# A nanobody against a peptidase C39-like domain

A proline in a loop, the second of two in a row, is the landmark of this site on a peptidase C39-like domain-containing protein from Erysipelotrichales. Nearby lie an aspartate, a strand bearing lysine and phenylalanine, and another, mostly nonpolar loop.

Target sequence: MARVLNSYLFPGTSIPSADEPGYHVQTLSPDDHTQDASDTFSRRCVQNIDDGYPVFAAVDLNALYPALAHANHMVIVIGYEKNKDQITSYYIIDPYPPVQDEVHRGLKQFTAQELVRAILVNEEPAYIW

Starting nanobody: QVQLVESGGGLVQAGGSLRLSCAASGSISSIIAAGWYRQAPGKQREVVATSAGRGLTDYADSVKGRFTISRDNDKNTVDLQMNNLKPEDTADYYCRAGIYLSSGVYRDYWGQGTQVTVSS

Folding the sequences together gives this model.
Amino acid sequence: MARVLNSYLFPGTSIPSADEPGYHVQTLSPDDHTQDASDTFSRRCVQNIDDGYPVFAAVDLNALYPALAHANHMVIVIGYEKNKDQITSYYIIDPYPPVQDEVHRGLKQFTAQELVRAILVNEEPAYIW
Amino acid sequence: QVQLVESGGGLVQAGGSLRLSCAASGSISSIIAAGWYRQAPGKQREVVATSAGRGLTDYADSVKGRFTISRDNDKNTVDLQMNNLKPEDTADYYCRAGIYLSSGVYRDYWGQGTQVTVSS
């Protein structure tokens, strides 16, 4: 049971336009150009995190943790690292207890490529920003 | 700097048992998620068993009830007990583990494999 909360995040939500305040839903298609999806995700992560708000990303569990089965999964993006105006990696909190330990809790660092790929290969690609 | 080394493979008669062990060495904080995979000649590599956290396990249908995955956090090992072995279990067996390094970075590793042959 990777993400029971997905049903709570999407039902009945009024989705503001990208320039309005509040949380937004971005759905993606497997046919989307990866570079454009990555650039948009990067910009929205910088905006949110710099303003003190996380981004919620739906990912394929197997894409982040290859020893686990495919499943719709949710991670919380709370930080990033940049090099020359490009995000190189993201910091995420994974709330799923089987992938936590006592020292790190759920904190993980993934490259920008790893995280964006995990979003795009998910059966229902989406993030909340 | 992290290595996964499999051991315990070999030749066994049908109906017999083997215990595979995967030892992780290096600058490791913890093993988070682990699995055993196998590849028979001419086939794609397939998942056999996975383990995460405290007791989350999953098994391929073909091995369920016969194979048991376990972890030993003190020894940094991931074991696969294989009982009631069948000729169709013949394959190269590979360990895979997702590991927090001492630096706090999460990385995934493969072992080099160990051969299991089950004769009729």
């Amino acid at each position: 049971m990777a993400r029971v909360l997905n049903s709570y995040l999407f039902p009945g939500t009024s989705i503001p336009s990208a320039d309005e305040p509040g949380y937004h839903v971005q759905t993606l298609s497997p046919d989307d150009h990866t570079q454009d999806a990555s650039d948009t995700f990067s910009r929205r992560c910088v905006q949110n995190i710099d303003d003190g708000y996380p981004v919620f990303a739906a990912v394929d569990l197997n894409a982040l943790y290859p020893a686990l089965a495919h499943a719709n999964h949710m991670v919380i993006v709370i930080g990033y690292e940049k090099n020359k105006d490009q995000i190189t990696s993201y910091y995420i909190i994974d709330p799923y207890p089987p992938v936590q330990d006592e020292v790190h809790r759920g904190l993980k660092q993934f490259t920008a490529q790893e995280l964006v790929r995990a979003i795009l290969v998910n059966e229902e690609p989406a993030y909340i920003w | 700097q992290v290595q996964l080394v499999e051991s315990g493979g070999g030749l066994v008669q049908a109906g017999g048992s083997l215990r595979l062990s995967c030892a992780a060495s290096g600058s490791i904080s913890s093993i988070i998620a682990a699995g055993w995979y196998r590849q028979a000649p001419g086939k794609q590599r397939e998942v056999v068993a996975t383990s995460a956290g405290r007791g989350l396990t999953d098994y391929a249908d073909s091995v369920k009830g016969r194979f048991t995955i376990s972890r030993d956090n003190d020894k940094n090992t991931v074991d696969l007990q294989m009982n009631n072995l069948k000729p169709e279990d013949t394959a190269d067996y590979y360990c895979r583990a997702g590991i927090y390094l001492s630096s706090g970075v999460y990385r995934d590793y493969w072992g080099q494999g160990t051969q299991v042959t089950v004769s009729s």

Residues are numbered sequentially along each chain, without an antibody numbering scheme. The binder's CDR2 meets that proline, target P98, while CDR1 reaches target L68, V99 and D101, and CDR3 extends from target P66 to the strand.

Every structure and outcome here is a computed prediction, and none has been tested experimentally. Each round makes one or more replacements in the parent sequence, the best design so far, and is compared with it.

## The CDR loops

Round 1. What happens with Y106V in the binder's CDR3?

Prediction: A predicted loss. The tyrosine rests against target Y65 and F110, and the valine variant cannot be placed reliably on the target. A short, branched side chain probably cannot reach across those aromatic rings.

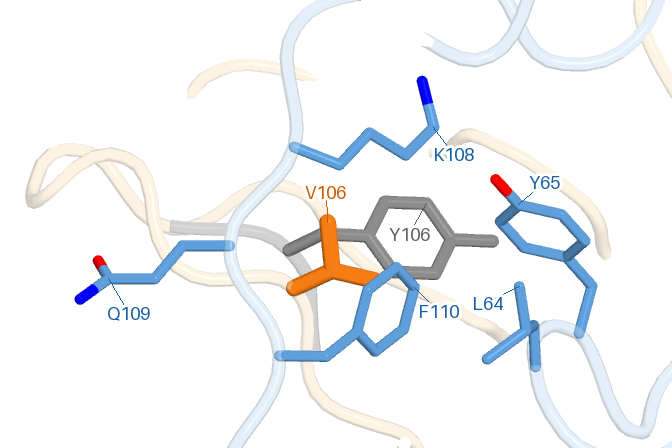
Y106V near target Y65, K108 and F110, with the old side chain gray, the new one orange and target residues blue. Only one of the repeated predictions is pictured each time, with dashes for its possible hydrogen bonds; some don't hold up in repeat predictions, and the text doesn't count them.

Round 2. How does I32E in CDR1 fare?

Prediction: Predicted affinity decreases. Isoleucine lies against target V99 and D101, whereas glutamate leaves the binding geometry uncertain. A negative charge is likely to be unwelcome between a nonpolar valine and another acid.

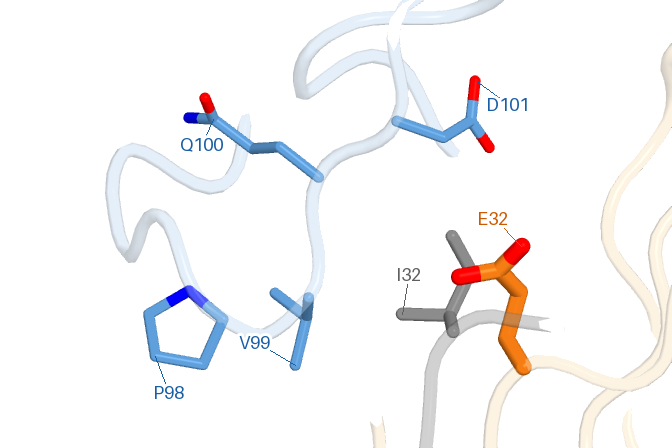
I32E with target V99, Q100 and D101.

Round 3. What about A33S in CDR1 together with A52L in CDR2?

Prediction: The pair brings a predicted loss. Binder A33 touches target L68 and binder A52 touches target P98, but the variant's placement is unclear. Added polarity beside the leucine, added bulk beside the proline, or both could be responsible.

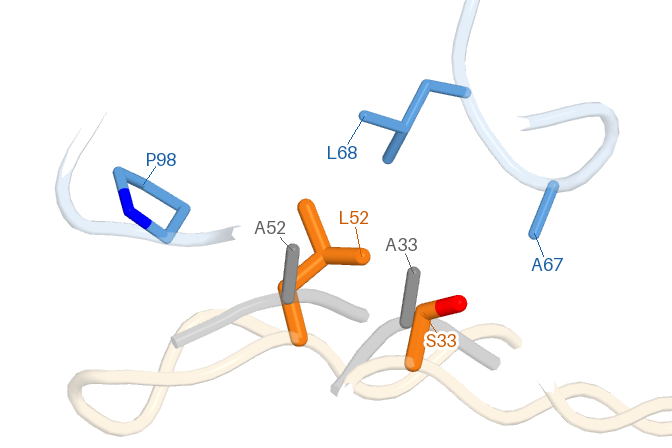
A33S and A52L with target A67, L68 and P98.

Round 4. What does Y100W do in CDR3?

Prediction: It decreases predicted affinity. The tyrosine sits against target D101, H104 and K108, and hydrogen-bonds to target K108 and the backbone of target L107. No dependable arrangement emerges with tryptophan, whose larger ring system has no hydroxyl and may not reproduce that bonding.

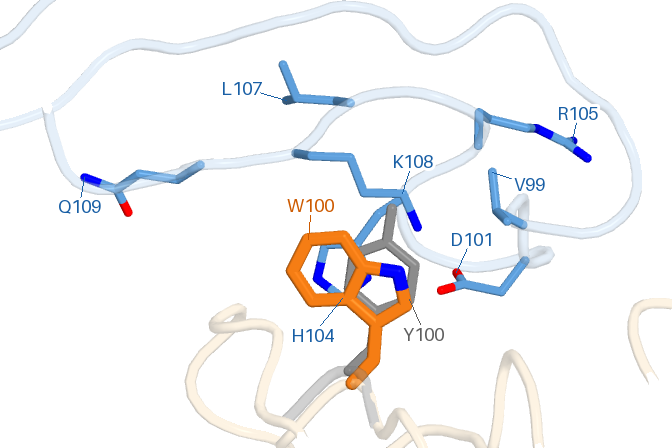
Y100W with target D101, H104, L107 and K108.

## From the proline pair to the strand

Round 5. What follows from L56R in CDR2?

Prediction: A predicted gain, and L56R enters the parent sequence. Like leucine, arginine lies against target P98, and binder R54 now also contacts target P97 and P98. Arginine's long hydrocarbon stem can cover a proline ring while its charged tip stays in water, and the benefit may come from a closer fit of the surrounding loop.

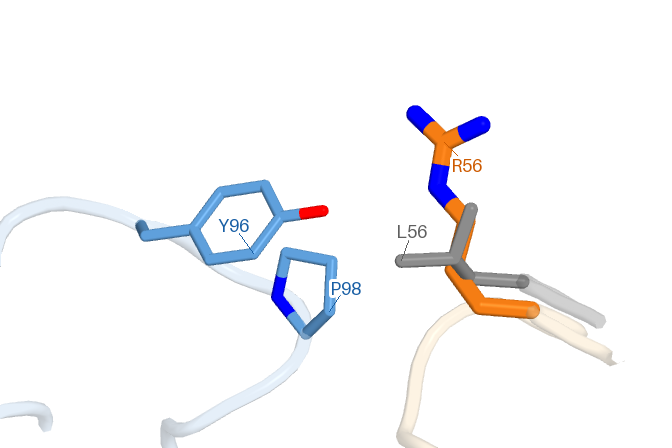
L56R with target Y96 and P98.

Round 6. How does the binder respond to Y100F in CDR3?

Prediction: Predicted affinity decreases sharply. Phenylalanine keeps the ring that meets target D101, H104, L107 and K108 in the parent sequence, yet the complex becomes uncertain. Only the hydroxyl is removed, which suggests that the hydrogen bonding to the target strand matters greatly.

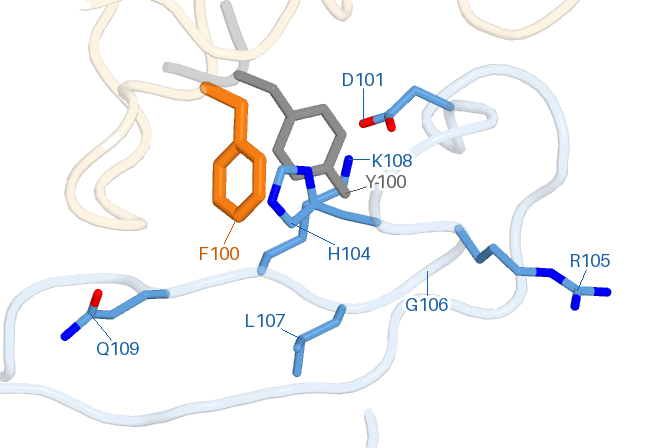
Y100F with target H104, L107 and K108.

Round 7. What comes of combining S29F in CDR1 with Y100L in CDR3?

Prediction: The result is a predicted loss. Binder S29 only grazes target D101 and H104, while binder Y100 is closely engaged there. The variant gives no trustworthy contacts. Losing the tyrosine's ring and hydroxyl is a plausible cause, though neither replacement is tested alone.

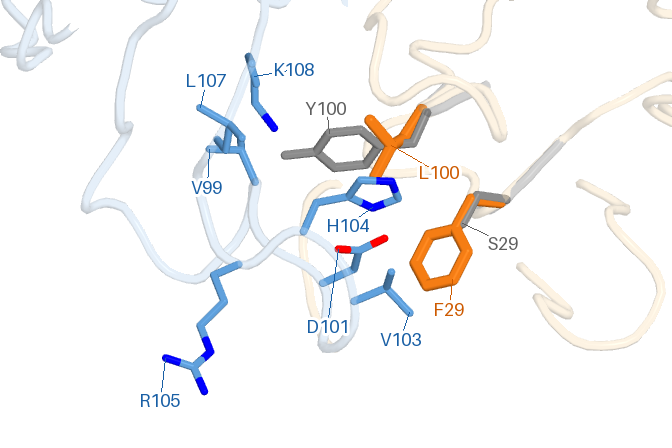
S29F and Y100L, laid onto the parent's pose, with target D101, H104 and K108.

Round 8. What is the effect of I32F in CDR1?

Prediction: A large predicted loss. Isoleucine's fit against target V99 and D101 gives way to an ill-defined complex. Phenylalanine is also nonpolar, so this position appears to be sensitive to size and shape as well as charge.

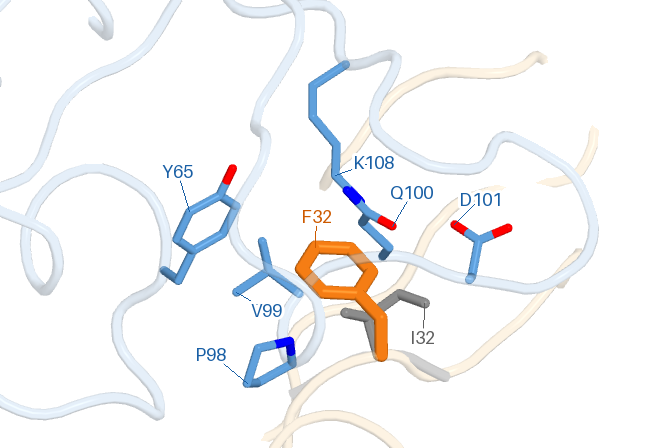
I32F with target Y65, V99, D101 and K108.

Round 9. How do S29L in CDR1 and Y106W in CDR3 fare together?

Prediction: They decrease predicted affinity substantially. Binder S29 is peripheral, while binder Y106 lies against target Y65, K108 and F110 in the current parent sequence. The variant's position is unresolved. Tryptophan may be too broad for that space, but the leucine could contribute too.

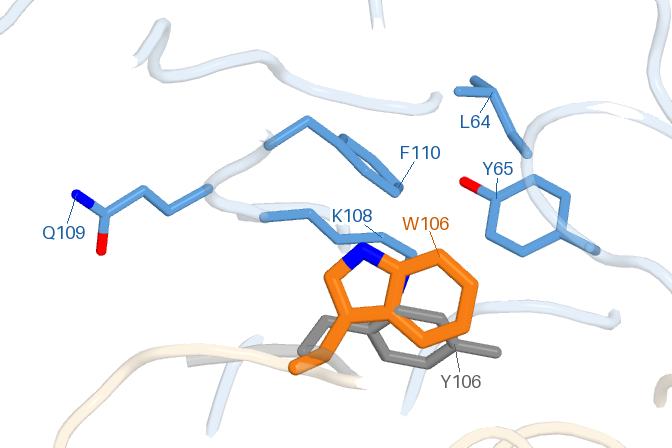
Y106W, laid onto the parent's pose, with target Y65, K108 and F110.

Round 10. What if R56E reverses a charge in CDR2?

Prediction: Predicted affinity decreases. Arginine covers target P98, and with glutamate the binder has no well-defined placement. A shorter, acidic side chain may offer the proline less nonpolar surface than arginine or leucine does. The arginine shows no salt bridge that would explain a charge preference.

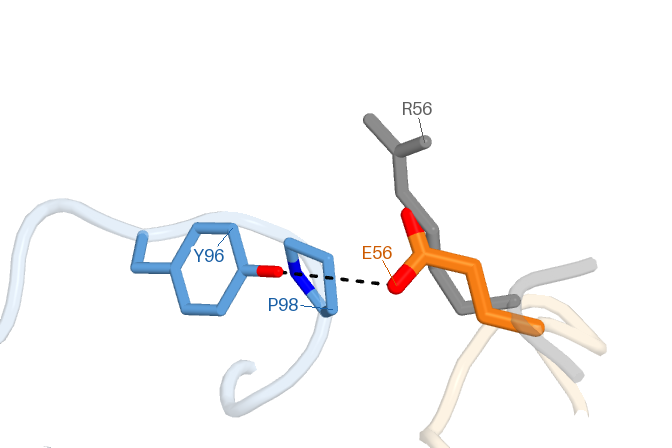
R56E with target Y96 and P98.

Round 11. What happens when CDR3 takes both Y100F and Y106F?

Prediction: A large predicted loss follows. In the parent sequence both tyrosines meet the target strand around K108, but the variant's contacts cannot be trusted. Y100F alone already causes a large loss, so this round says little about the hydroxyl of binder Y106.

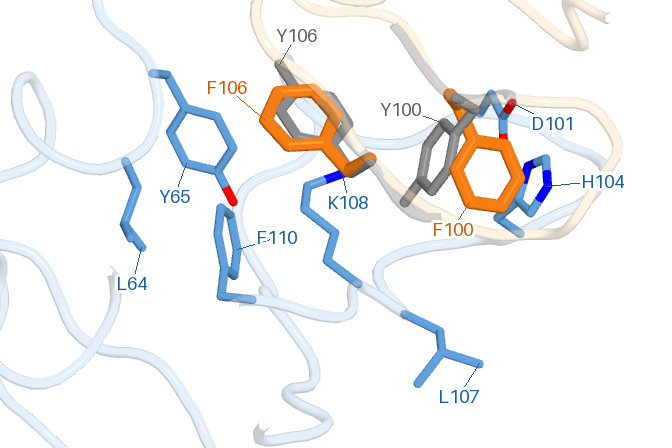
Y100F and Y106F, laid onto the parent's pose, with target Y65, H104, K108 and F110.

## Around target P66 and A67

Round 12. What does R96V do at the base of CDR3?

Prediction: Predicted affinity increases greatly, and R96V joins L56R in the parent sequence. Arginine contacts target P66, whereas valine meets both P66 and A67. Binder Y37 gains a hydrogen bond to target N62 and settles against target P66, and binder T50 reaches target L68.

In exchange, binder Y100 loses its packing against target L107, and binder R107 loses a hydrogen bond to the backbone of target Q109. A compact, uncharged side chain probably lets the nonpolar target loop sit closer to the nanobody's framework.

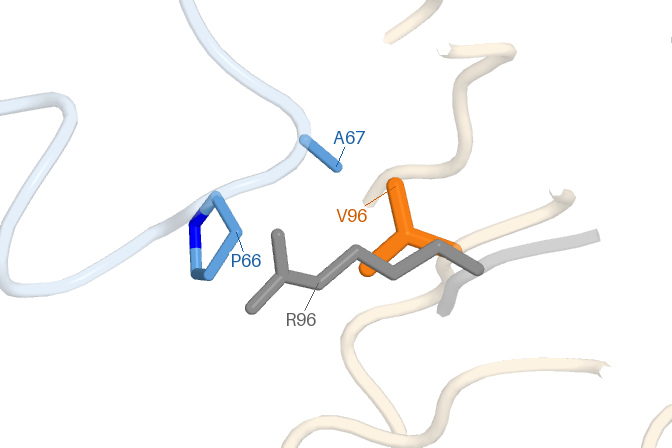
R96V with target P66 and A67.

Round 13. What about A34Y in CDR1 with T50S in CDR2?

Prediction: Together they give a predicted gain, and both are carried forward. Binder position 34 only brushes target A67, before and after. Serine keeps threonine's contact with target L68 but loses the one with target A67, and binder A52 loses contact with target L68. These contacts do not explain the gain, and neither replacement can be credited alone.

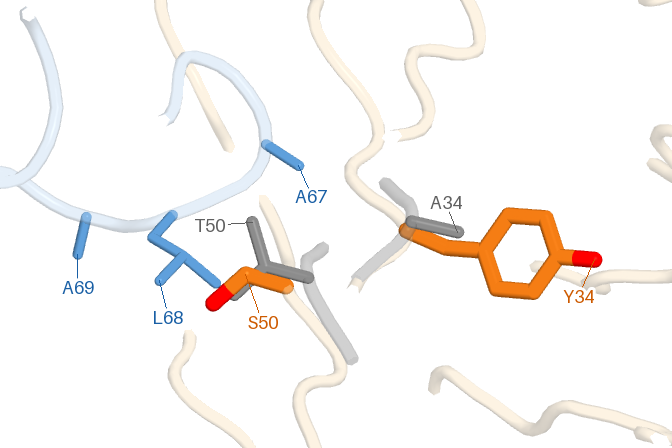
A34Y and T50S with target A67, L68 and A69.

Round 14. How does Y34F in CDR1 compare?

Prediction: Predicted affinity is essentially unchanged, so the parent sequence keeps tyrosine. Either ring makes only glancing contact with target A67, and this hydroxyl appears to contribute little.

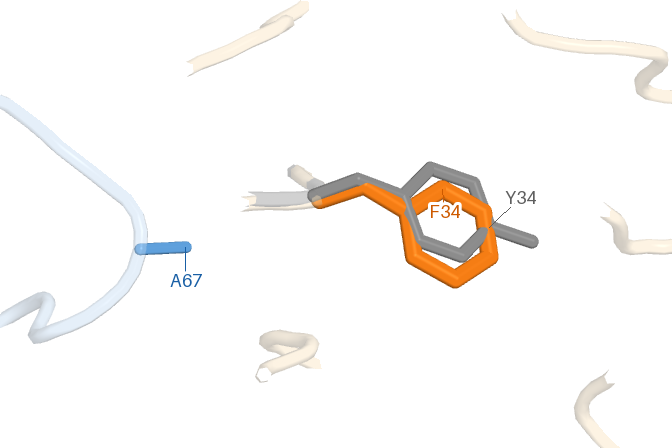
Y34F with target A67.

## Around target P98 and V99

Round 15. What results from I32W in CDR1 plus G53L in CDR2?

Prediction: A large predicted loss. Tryptophan retains isoleucine's contacts with target V99 and D101 and adds target K108. Leucine, however, merely skims target P98, and the backbone-to-backbone hydrogen bond that glycine makes there disappears. Binder R54 and R56 also lose their proline contacts. Extra bulk at either position may push CDR2 away, or the loop may need glycine's flexibility.

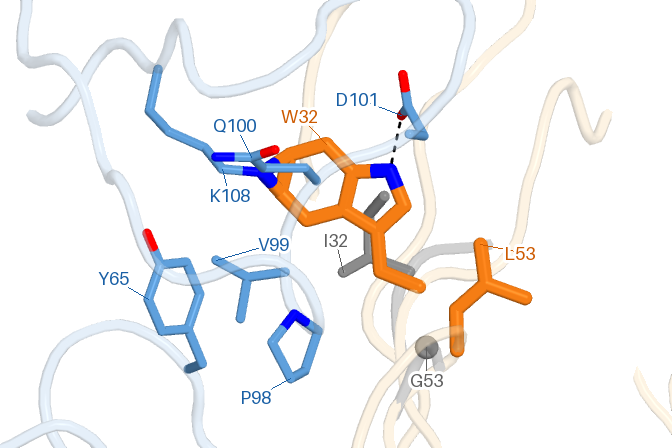
I32W and G53L with target P98, V99, D101 and K108.

Round 16. How does A52F in CDR2 fare alongside V96R in CDR3?

Prediction: Predicted affinity decreases steeply. In the parent sequence, binder A52 sits against target P98 and binder V96 against target P66 and A67. The variant has no reliable binding arrangement. Undoing the favorable replacement of round 12 probably hurts, and phenylalanine may also crowd target P98.

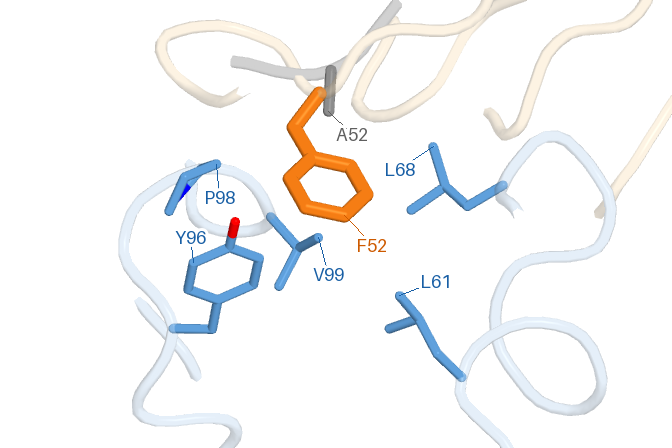
A52F with target L68, Y96 and P98.

## The whole interface

The best design carries A34Y, T50S, L56R and R96V. It shows a large predicted gain over the start, and its interface is modelled with confidence.

Final nanobody: QVQLVESGGGLVQAGGSLRLSCAASGSISSIIAYGWYRQAPGKQREVVASSAGRGRTDYADSVKGRFTISRDNDKNTVDLQMNNLKPEDTADYYCVAGIYLSSGVYRDYWGQGTQVTVSS

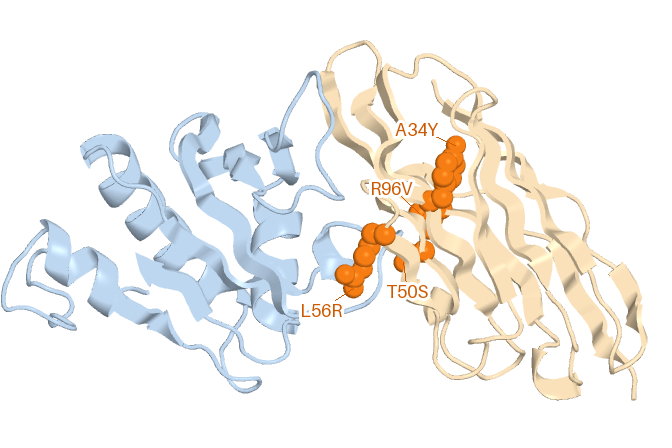
The final complex, with the target pale blue, the binder pale orange and the side chains that differ from the start as orange spheres.

What does this target want from a binder?

Along target P66, A67 and L68, the predictions favor compact binder side chains, most clearly valine at 96, alongside A33 and S50. Serine at 50 is supported only in combination with an aromatic ring at 34. Binder Y37 supplies hydrogen bonds to target N62 and the backbone of target P66.

At target P98, they favor a close-fitting CDR2, with small A52 and G53 followed by arginines at 54 and 56. Toward target D101 and the strand, they favor keeping binder S30 for its hydrogen bond, a medium-sized nonpolar isoleucine at 32, a tyrosine with its hydroxyl at 100, and a tyrosine against target Y65 and F110 at 106.

The predictions argue against glutamate at binder positions 32 or 56, a large ring at 32, arginine at 96, valine at 106 and every tested replacement of Y100. Bulk at 52 or 53 also looks risky, although it appears only alongside other replacements.